# Side-chain preferences of a minibinder directed at a DUF1697 protein

The target is a DUF1697 domain-containing protein from Hyphomicrobiales, and the sequence used here may represent a single domain of it. The binding site spans several strands and their neighboring loops and helices, mixing nonpolar patches with polar side chains and accessible backbone.

Target sequence: MTVFIVLFRAIGGANQLSVQPLKEALLDAGFGNVATYIQTGNVVLTSDLDQEAVVAKVGEIVEQRFGRPQKIIVRNARHWSEIVAANPFPDAVSEPTTLHVFVLEAEPSPEAVKLLESRQVDGERVAVIGSVAYLHTPDGAGISKLAKSVERLLKVPATARNWNTMMKLQEMAEKAATE

Starting sequence of the 94-residue minibinder: GVDADKRRAYQLIDRRAKKYKKEFGKTKKGENKLADDLAELLEAAGVKGNKKDQMRGRPYEEVFSIADDILFPMVLAYPEEELEKLLKKMLALE

A model of the two together, with the target as the first chain:
């Protein structure tokens, strides 16, 4: 039994899935301890499947239930804890909406990482560790040109969450592990 | 342009959080007023679901953080023409 965190690419808008139908579909498929945070944008669940199988099965359920494919990224709870622990900007956690974590589908090329790092400006910081990019935007992520460039320059699909959401999902994963 | 609208949307959320915190202090009334206000702004921007249920009963910092994590992926992922239309609806409640 492994705890997984499922991230949907976008929260809200026309592509957002309804909470209760998604929970019911996941439970009916045999997933356990299904919990959501910020509607269906973040899901914590348990399964005996390996991660690749979870990705495939959740993706299939979502496509069948809601009529179109949805981009998801999945991590197990141990990897999530490693992502949290690896934060290269611990000074930023006191303002958690200035720190965003981009969870990538794959590890980007060293050349792409170098290009992204070369685009840092005016107190913004970015670091790529494995399949994760950490972005610190002290003046706000919404006005950051670097924030818009992360996925484009790394050339790997990604989804991002602020630090408070990262910590909340860790808490939910810990809870799911004890229930 | 759309970049100016992005900046104003983030500034709007921040100002509302500061306004209610200053006016009501660390009270459930103030925190729920912020939750309701931000839910209305996000609904104007086309965000679906019952956001009031997601944000009510939470401290100011968490209400603000939830709103940030809804807005940020939208700002990153939406086509600029669509995003500008949605942000202008949100900003109309400014």
């Amino acid at each position: 039994m492994t705890v997984f965190i499922v991230l949907f690419r976008a929260i809200g808008g026309a592509n957002q899935l309804s909470v209760q139908p998604l929970k019911e579909a996941l439970l009916d498929a045999g997933f356990g301890n299904v919990a959501t945070y910020i509607q269906t944008g973040n899901v914590v669940l348990t399964s005996d499947l390996d991660q690749e199988a979870v990705v495939a099965k959740v993706g299939e359920i979502v496509e069948q239930r809601f009529g179109r494919p949805q981009k998801i990224i999945v991590r197990n709870a141990r990897h999530w804890s490693e992502i949290v622990a690896a934060n290269p900007f611990p000074d930023a956690v006191s303002e958690p909406t200035t720190l965003h974590v981009f969870v990538l589908e794959a590890e980007p090329s060293p050349e792409a990482v170098k290009l992204l790092e070369s685009r840092q400006v005016d107190g913004e910081r970015v670091a790529v560790i494995g399949s994760v990019a950490y972005l610190h935007t002290p003046d706000g992520a919404g006005i950051s040109k670097l924030a818009k460039s992360v996925e484009r320059l790394l050339k790997v699909p990604a989804t991002a969450r602020n630090w408070n959401t990262m910590m909340k999902l860790q808490e939910m994963a810990e809870k799911a592990a004890t229930e | 342009g759309v970049d100016a609208d992005k900046r104003r949307a983030y500034q709007l959320i921040d100002r509302r959080a500061k306004k209610y915190k200053k006016e009501f202090g660390k009270t459930k009334k103030g925190e729920n007023k912020l939750a309701d206000d931000l839910a209305e702004l996000l609904e104007a921007a086309g965000v679906k679901g019952n956001k009031k249920d997601q944000m009510r009963g939470r401290p100011y910092e968490e209400v603000f953080s939830i709103a940030d994590d809804i807005l940020f992926p939208m700002v990153l992922a939406y086509p600029e023409e669509e995003l500008e239309k949605l942000l202008k609806k949100m900003l109309a409640l400014e």

In the starting complex, binder helix 4 supplies most of the contacts. Its S65, D68 and D69 form hydrogen bonds with target N162 and nearby residues, while its F72 lies among target H100, F102, A141, A147 and A160. Binder helix 1 rests against target G142 and I143.

All structures and changes in binding described here come from calculation, not experiment. Each mutant is compared with the parent sequence, meaning the best design up to that point.

## 1. P73Q

P73Q, in helix 4, is predicted to boost binding greatly. Both proline and glutamine only graze target A160 and R161, so direct contacts explain little. Elsewhere, binder R58 meets target Y37 and binder F72 exchanges target A160 for G142, while binder D68 loses its hydrogen bonds. Proline cannot donate a helical backbone hydrogen bond, and its removal plausibly lets the helix sit better on the target. Q73 is carried forward.

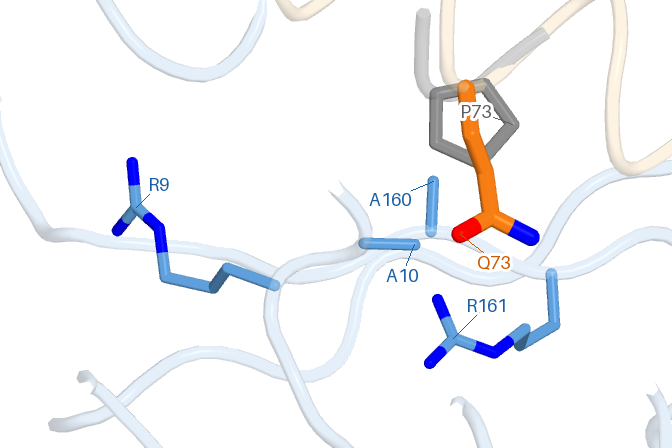
P73Q near target R9, A10, A160 and R161, with the old side chain in gray, the new one in orange and target residues in blue. Here and below, any dashes link polar atoms that lie close in one sampled model; the discussion ignores those that don't recur across predictions.

## 2. Y78L

The loop replacement Y78L is predicted to be neutral, and the parent sequence stands. Tyrosine brushes target I11, G12 and G13, whereas leucine makes equally slight contact with target K148. Binder Q73 gains a hydrogen bond to the target A160 backbone without evident benefit.

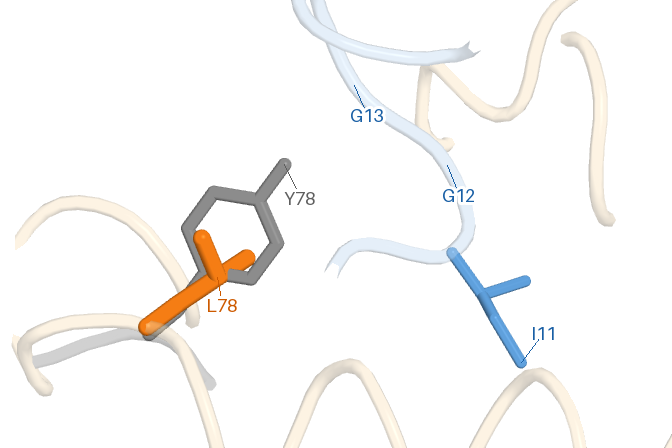
Y78L beside target I11, G12 and G13.

## 3. D69T

The calculation strongly disfavors D69T, in helix 4. Aspartate lies against target R161 and N162, forming hydrogen bonds with the N162 backbone and target T165. Threonine touches target I38 and bonds to N162 but loses the original hydrogen bonds, and binder R58 and F72 part from target Y37 and F102, respectively. A short, neutral side chain apparently cannot stand in for the carboxylate, and D69 stays.

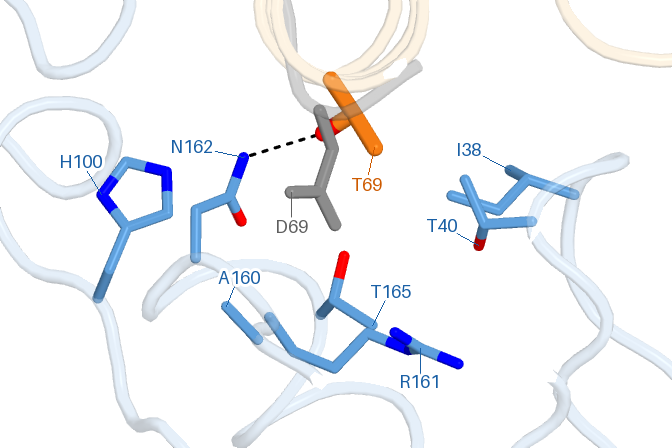
D69T among target I38, R161, N162 and T165.

## 4. G46T/K51H

G46T/K51H is predicted to be tolerated, with no advantage. In a binder loop, T46 gives up glycine's backbone hydrogen bond to target G13. In helix 3, H51 turns lysine's marginal contact with target Q39 into a hydrogen bond and also rests on target G12. Loss and gain may cancel, and neither replacement is kept.

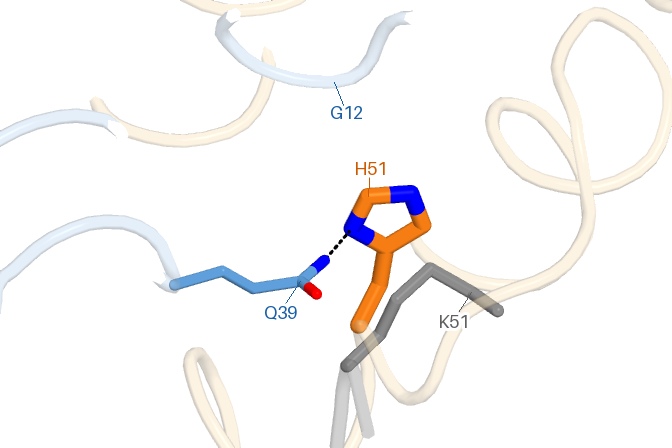
K51H with target G12 and Q39.

## 5. T27A/K29S

Predicted binding is essentially unchanged by T27A/K29S. Binder positions 27, in a loop, and 29, in helix 2, make no persistent target contact before or after replacement, which probably explains the indifference. The parent sequence is retained.

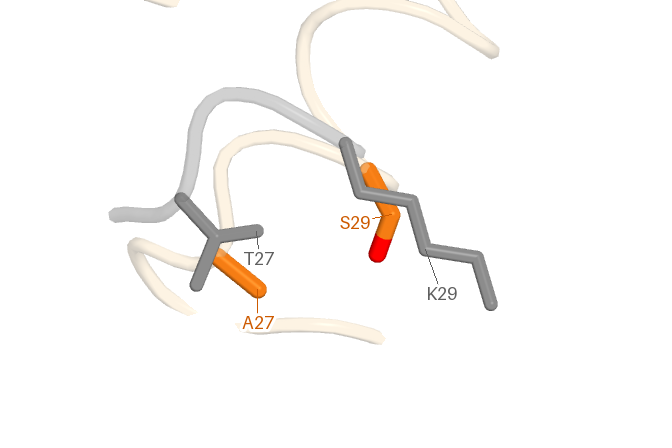
T27A/K29S, with no target residue near enough to be drawn.

## 6. E62F/D69Y

E62F/D69Y, with both replacements in helix 4, is a far poorer predicted binder and is set aside. F62 trades a hydrogen bond to target Y37 for contact with target N164. Y69 lies against target I38, R161 and T165 and bonds to target N42, but forfeits the hydrogen bonds to the N162 backbone and T165. This echoes D69T, although the penalty cannot be divided between the two replacements.

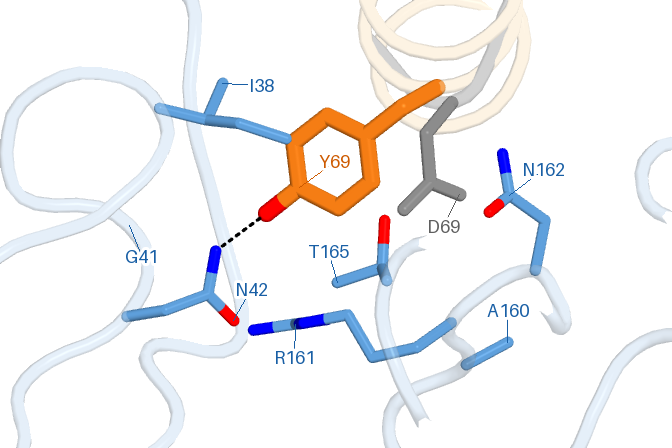
D69Y among target I38, N42, R161, N162 and T165.

## 7. E62H/A77S

The helix 4 pair E62H/A77S is predicted to diminish binding and is not adopted. H62 loses the hydrogen bond to target Y37, and binder R58 also leaves that ring. S77 merely shifts a faint contact from target A10 to R9. Disengagement from Y37 is a plausible cause, though serine's lower helix propensity may contribute.

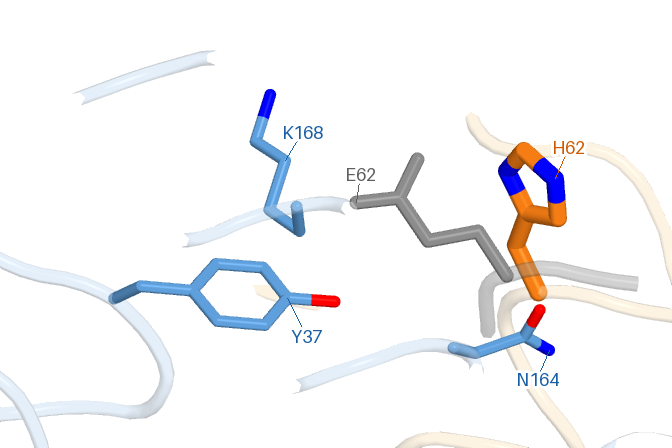
E62H near target Y37, N164 and K168.

## 8. D69E

D69E is favored by the calculation. Glutamate preserves the hydrogen bonds from helix 4 to the target N162 backbone and T165, and extends to target I38. Binder Q73 also bonds to the target A160 backbone, although binder F72 loses target F102.

Threonine and tyrosine reach I38 too, so that contact alone seems insufficient. The likelier advantage is added reach with the carboxylate intact, still accepting hydrogen bonds beside the positively charged target R161. E69 joins Q73 in the parent sequence.

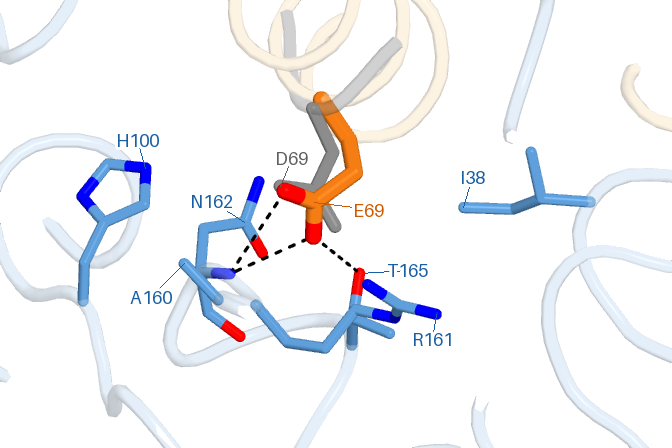
D69E among target I38, R161, N162 and T165.

## 9. R7F

In helix 1, R7F is predicted to be neutral and is not kept. Both side chains lie against target I143, suggesting that arginine's aliphatic stem serves this nonpolar contact about as well as an aromatic ring.

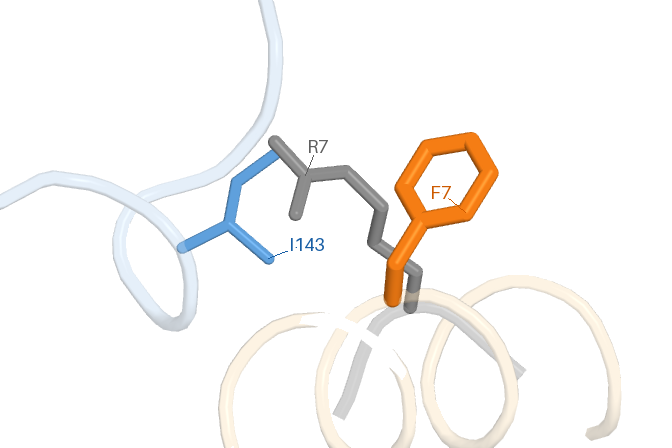
R7F beside target I143.

## 10. R58M/E61T

The calculation neither favors nor disfavors R58M/E61T. Methionine at loop position 58 removes a positive charge near target K168 but loosens contact with target Y37. T61, in helix 4, drops a faint contact with target N164, and binder S65 loses side-chain hydrogen bonds to target N162 and N164. Relief of repulsion may offset these losses. The parent sequence stands.

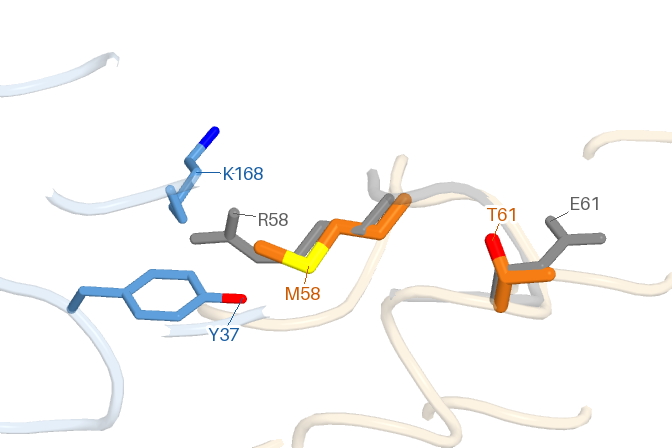
R58M/E61T with target Y37 and K168.

## 11. Y10F/K51L

Y10F/K51L is predicted to be beneficial. In helix 1, F10 covers target G142 as tyrosine does. In helix 3, L51 settles against target Q39, which lysine scarcely reaches. Binder Q73, M74 and Y78 gain contacts with target T40, I11 and G12, respectively, while binder R58 leaves target Y37 and binder S65 loses its side-chain hydrogen bonds.

A closer fit along these target loops may explain the gain, but neither replacement can be credited alone. Both enter the parent sequence.

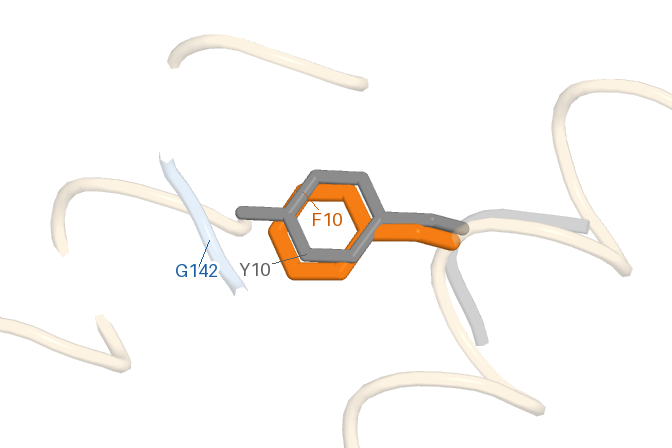
Y10F beside target G142.

## 12. D68A

D68A, in helix 4, is predicted to be tolerated without gain, so D68 remains. Alanine maintains the contact with target T97, and binder R58, E62 and V75 gain contacts as binder F72 leaves target G142. Unlike its neighbor at position 69, this carboxylate appears dispensable.

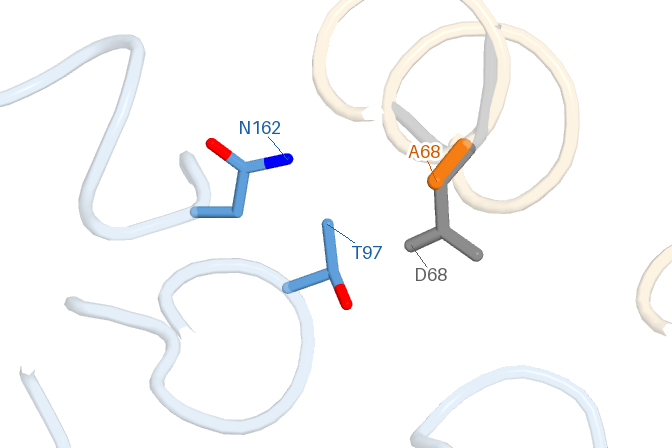
D68A near target T97 and N162.

## 13. R58D/Y78Q

The loop replacements R58D/Y78Q are predicted to be damaging and are discarded. D58 removes the like charge near target K168 but finds no stable partner. Q78 exchanges tyrosine's packing against target G12 for a hydrogen bond to its backbone and contact with target G13. Meanwhile, binder Q73 and M74 both lose target I11, and this lost packing may outweigh the new polar contact.

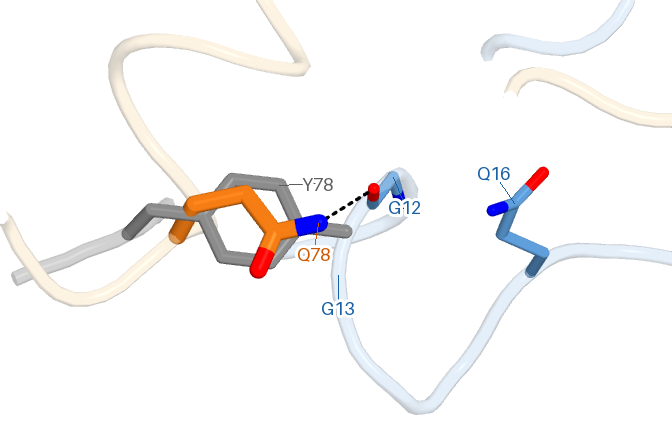
Y78Q with target G12, G13 and Q16.

## 14. I70V

I70V leaves predicted binding about where it is, and I70 is retained. Either side chain at this helix 4 position only skims target I11 and T40, so the missing carbon probably matters little.

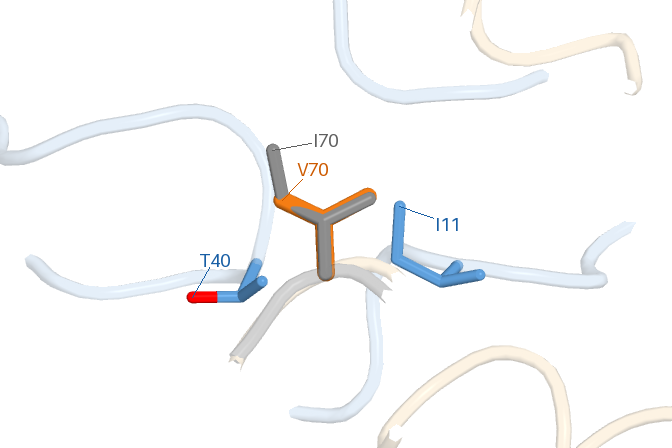
I70V near target I11 and T40.

## 15. Q54M

Q54M, in helix 3, is an equivalent predicted binder and is not carried forward. Its contact moves from target Q39 to I38, and binder S65 regains hydrogen bonds to target N162 and N164. These bonds come and go without tracking the outcomes, suggesting a secondary role.

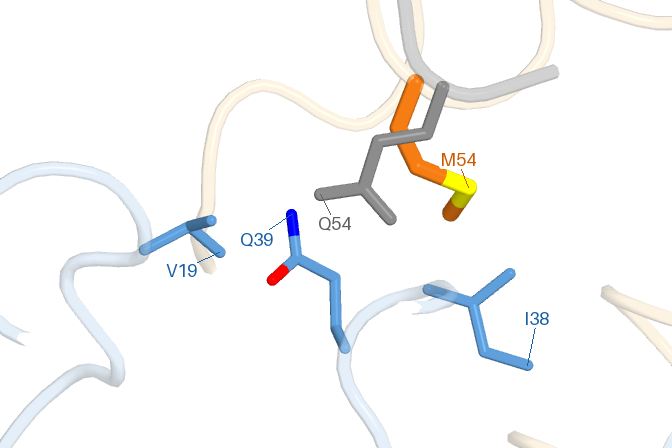
Q54M near target V19, I38 and Q39.

## 16. D14R/R15K

D14R/R15K is predicted to be neutral, leaving the parent sequence unchanged. In helix 1, R14 just reaches target E95 and T97, where aspartate has no lasting contact, and position 15 remains unengaged. Even a charge reversal seems to matter little at this periphery.

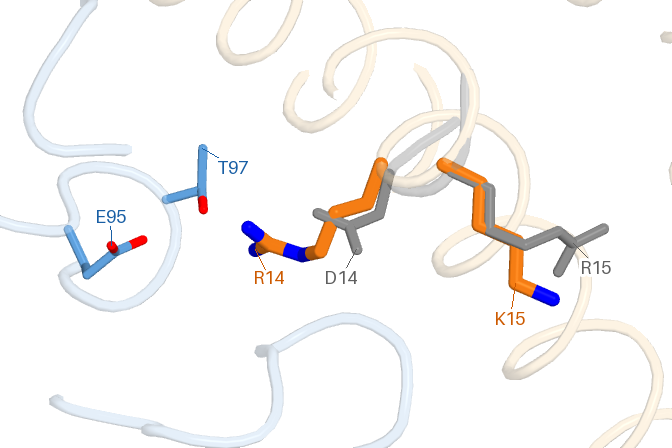
D14R/R15K with target E95 and T97.

## The resulting design and the target's preferences

The best design overall is Y10F/K51L/D69E/P73Q, a far better predicted binder than the start, with a confidently modelled interface.

Final sequence: GVDADKRRAFQLIDRRAKKYKKEFGKTKKGENKLADDLAELLEAAGVKGNLKDQMRGRPYEEVFSIADEILFQMVLAYPEEELEKLLKKMLALE

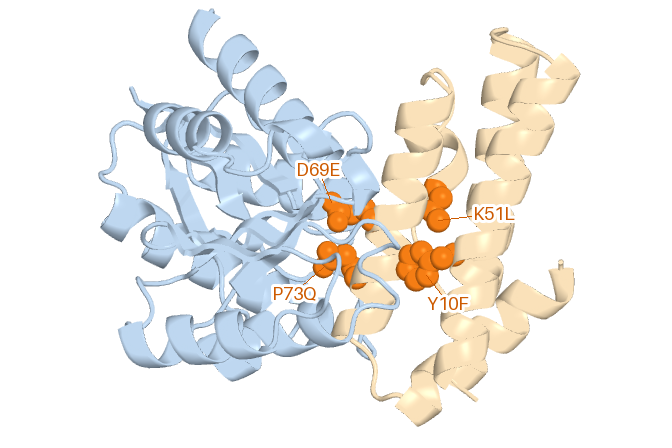
The final complex, with the target in pale blue, the binder in pale orange and side chains that differ from the start as orange spheres.

The predictions favor an interface carried by binder helix 4. Position 69 calls for a carboxylate, preferably glutamate, that bonds to the target N162 backbone and T165. At position 73, glutamine is much preferred to proline, and in the final model it meets target I11, T40 and the A160 backbone. Binder F64, I66 and F72 supply nonpolar packing, although no alternatives are tested there.

Around this core, the calculation favors binder F10 and L51 as a pair, against target G142 and Q39. It also supports keeping binder E62 bonded to target Y37 and preserving the packing around target I11 and G12, though both inferences rest on double mutants. Binder positions 7, 54, 68 and 70 tolerate the replacements tried. The features the predictions most clearly advise against are proline at position 73 and a side chain at position 69 that sacrifices the carboxylate's hydrogen bonds.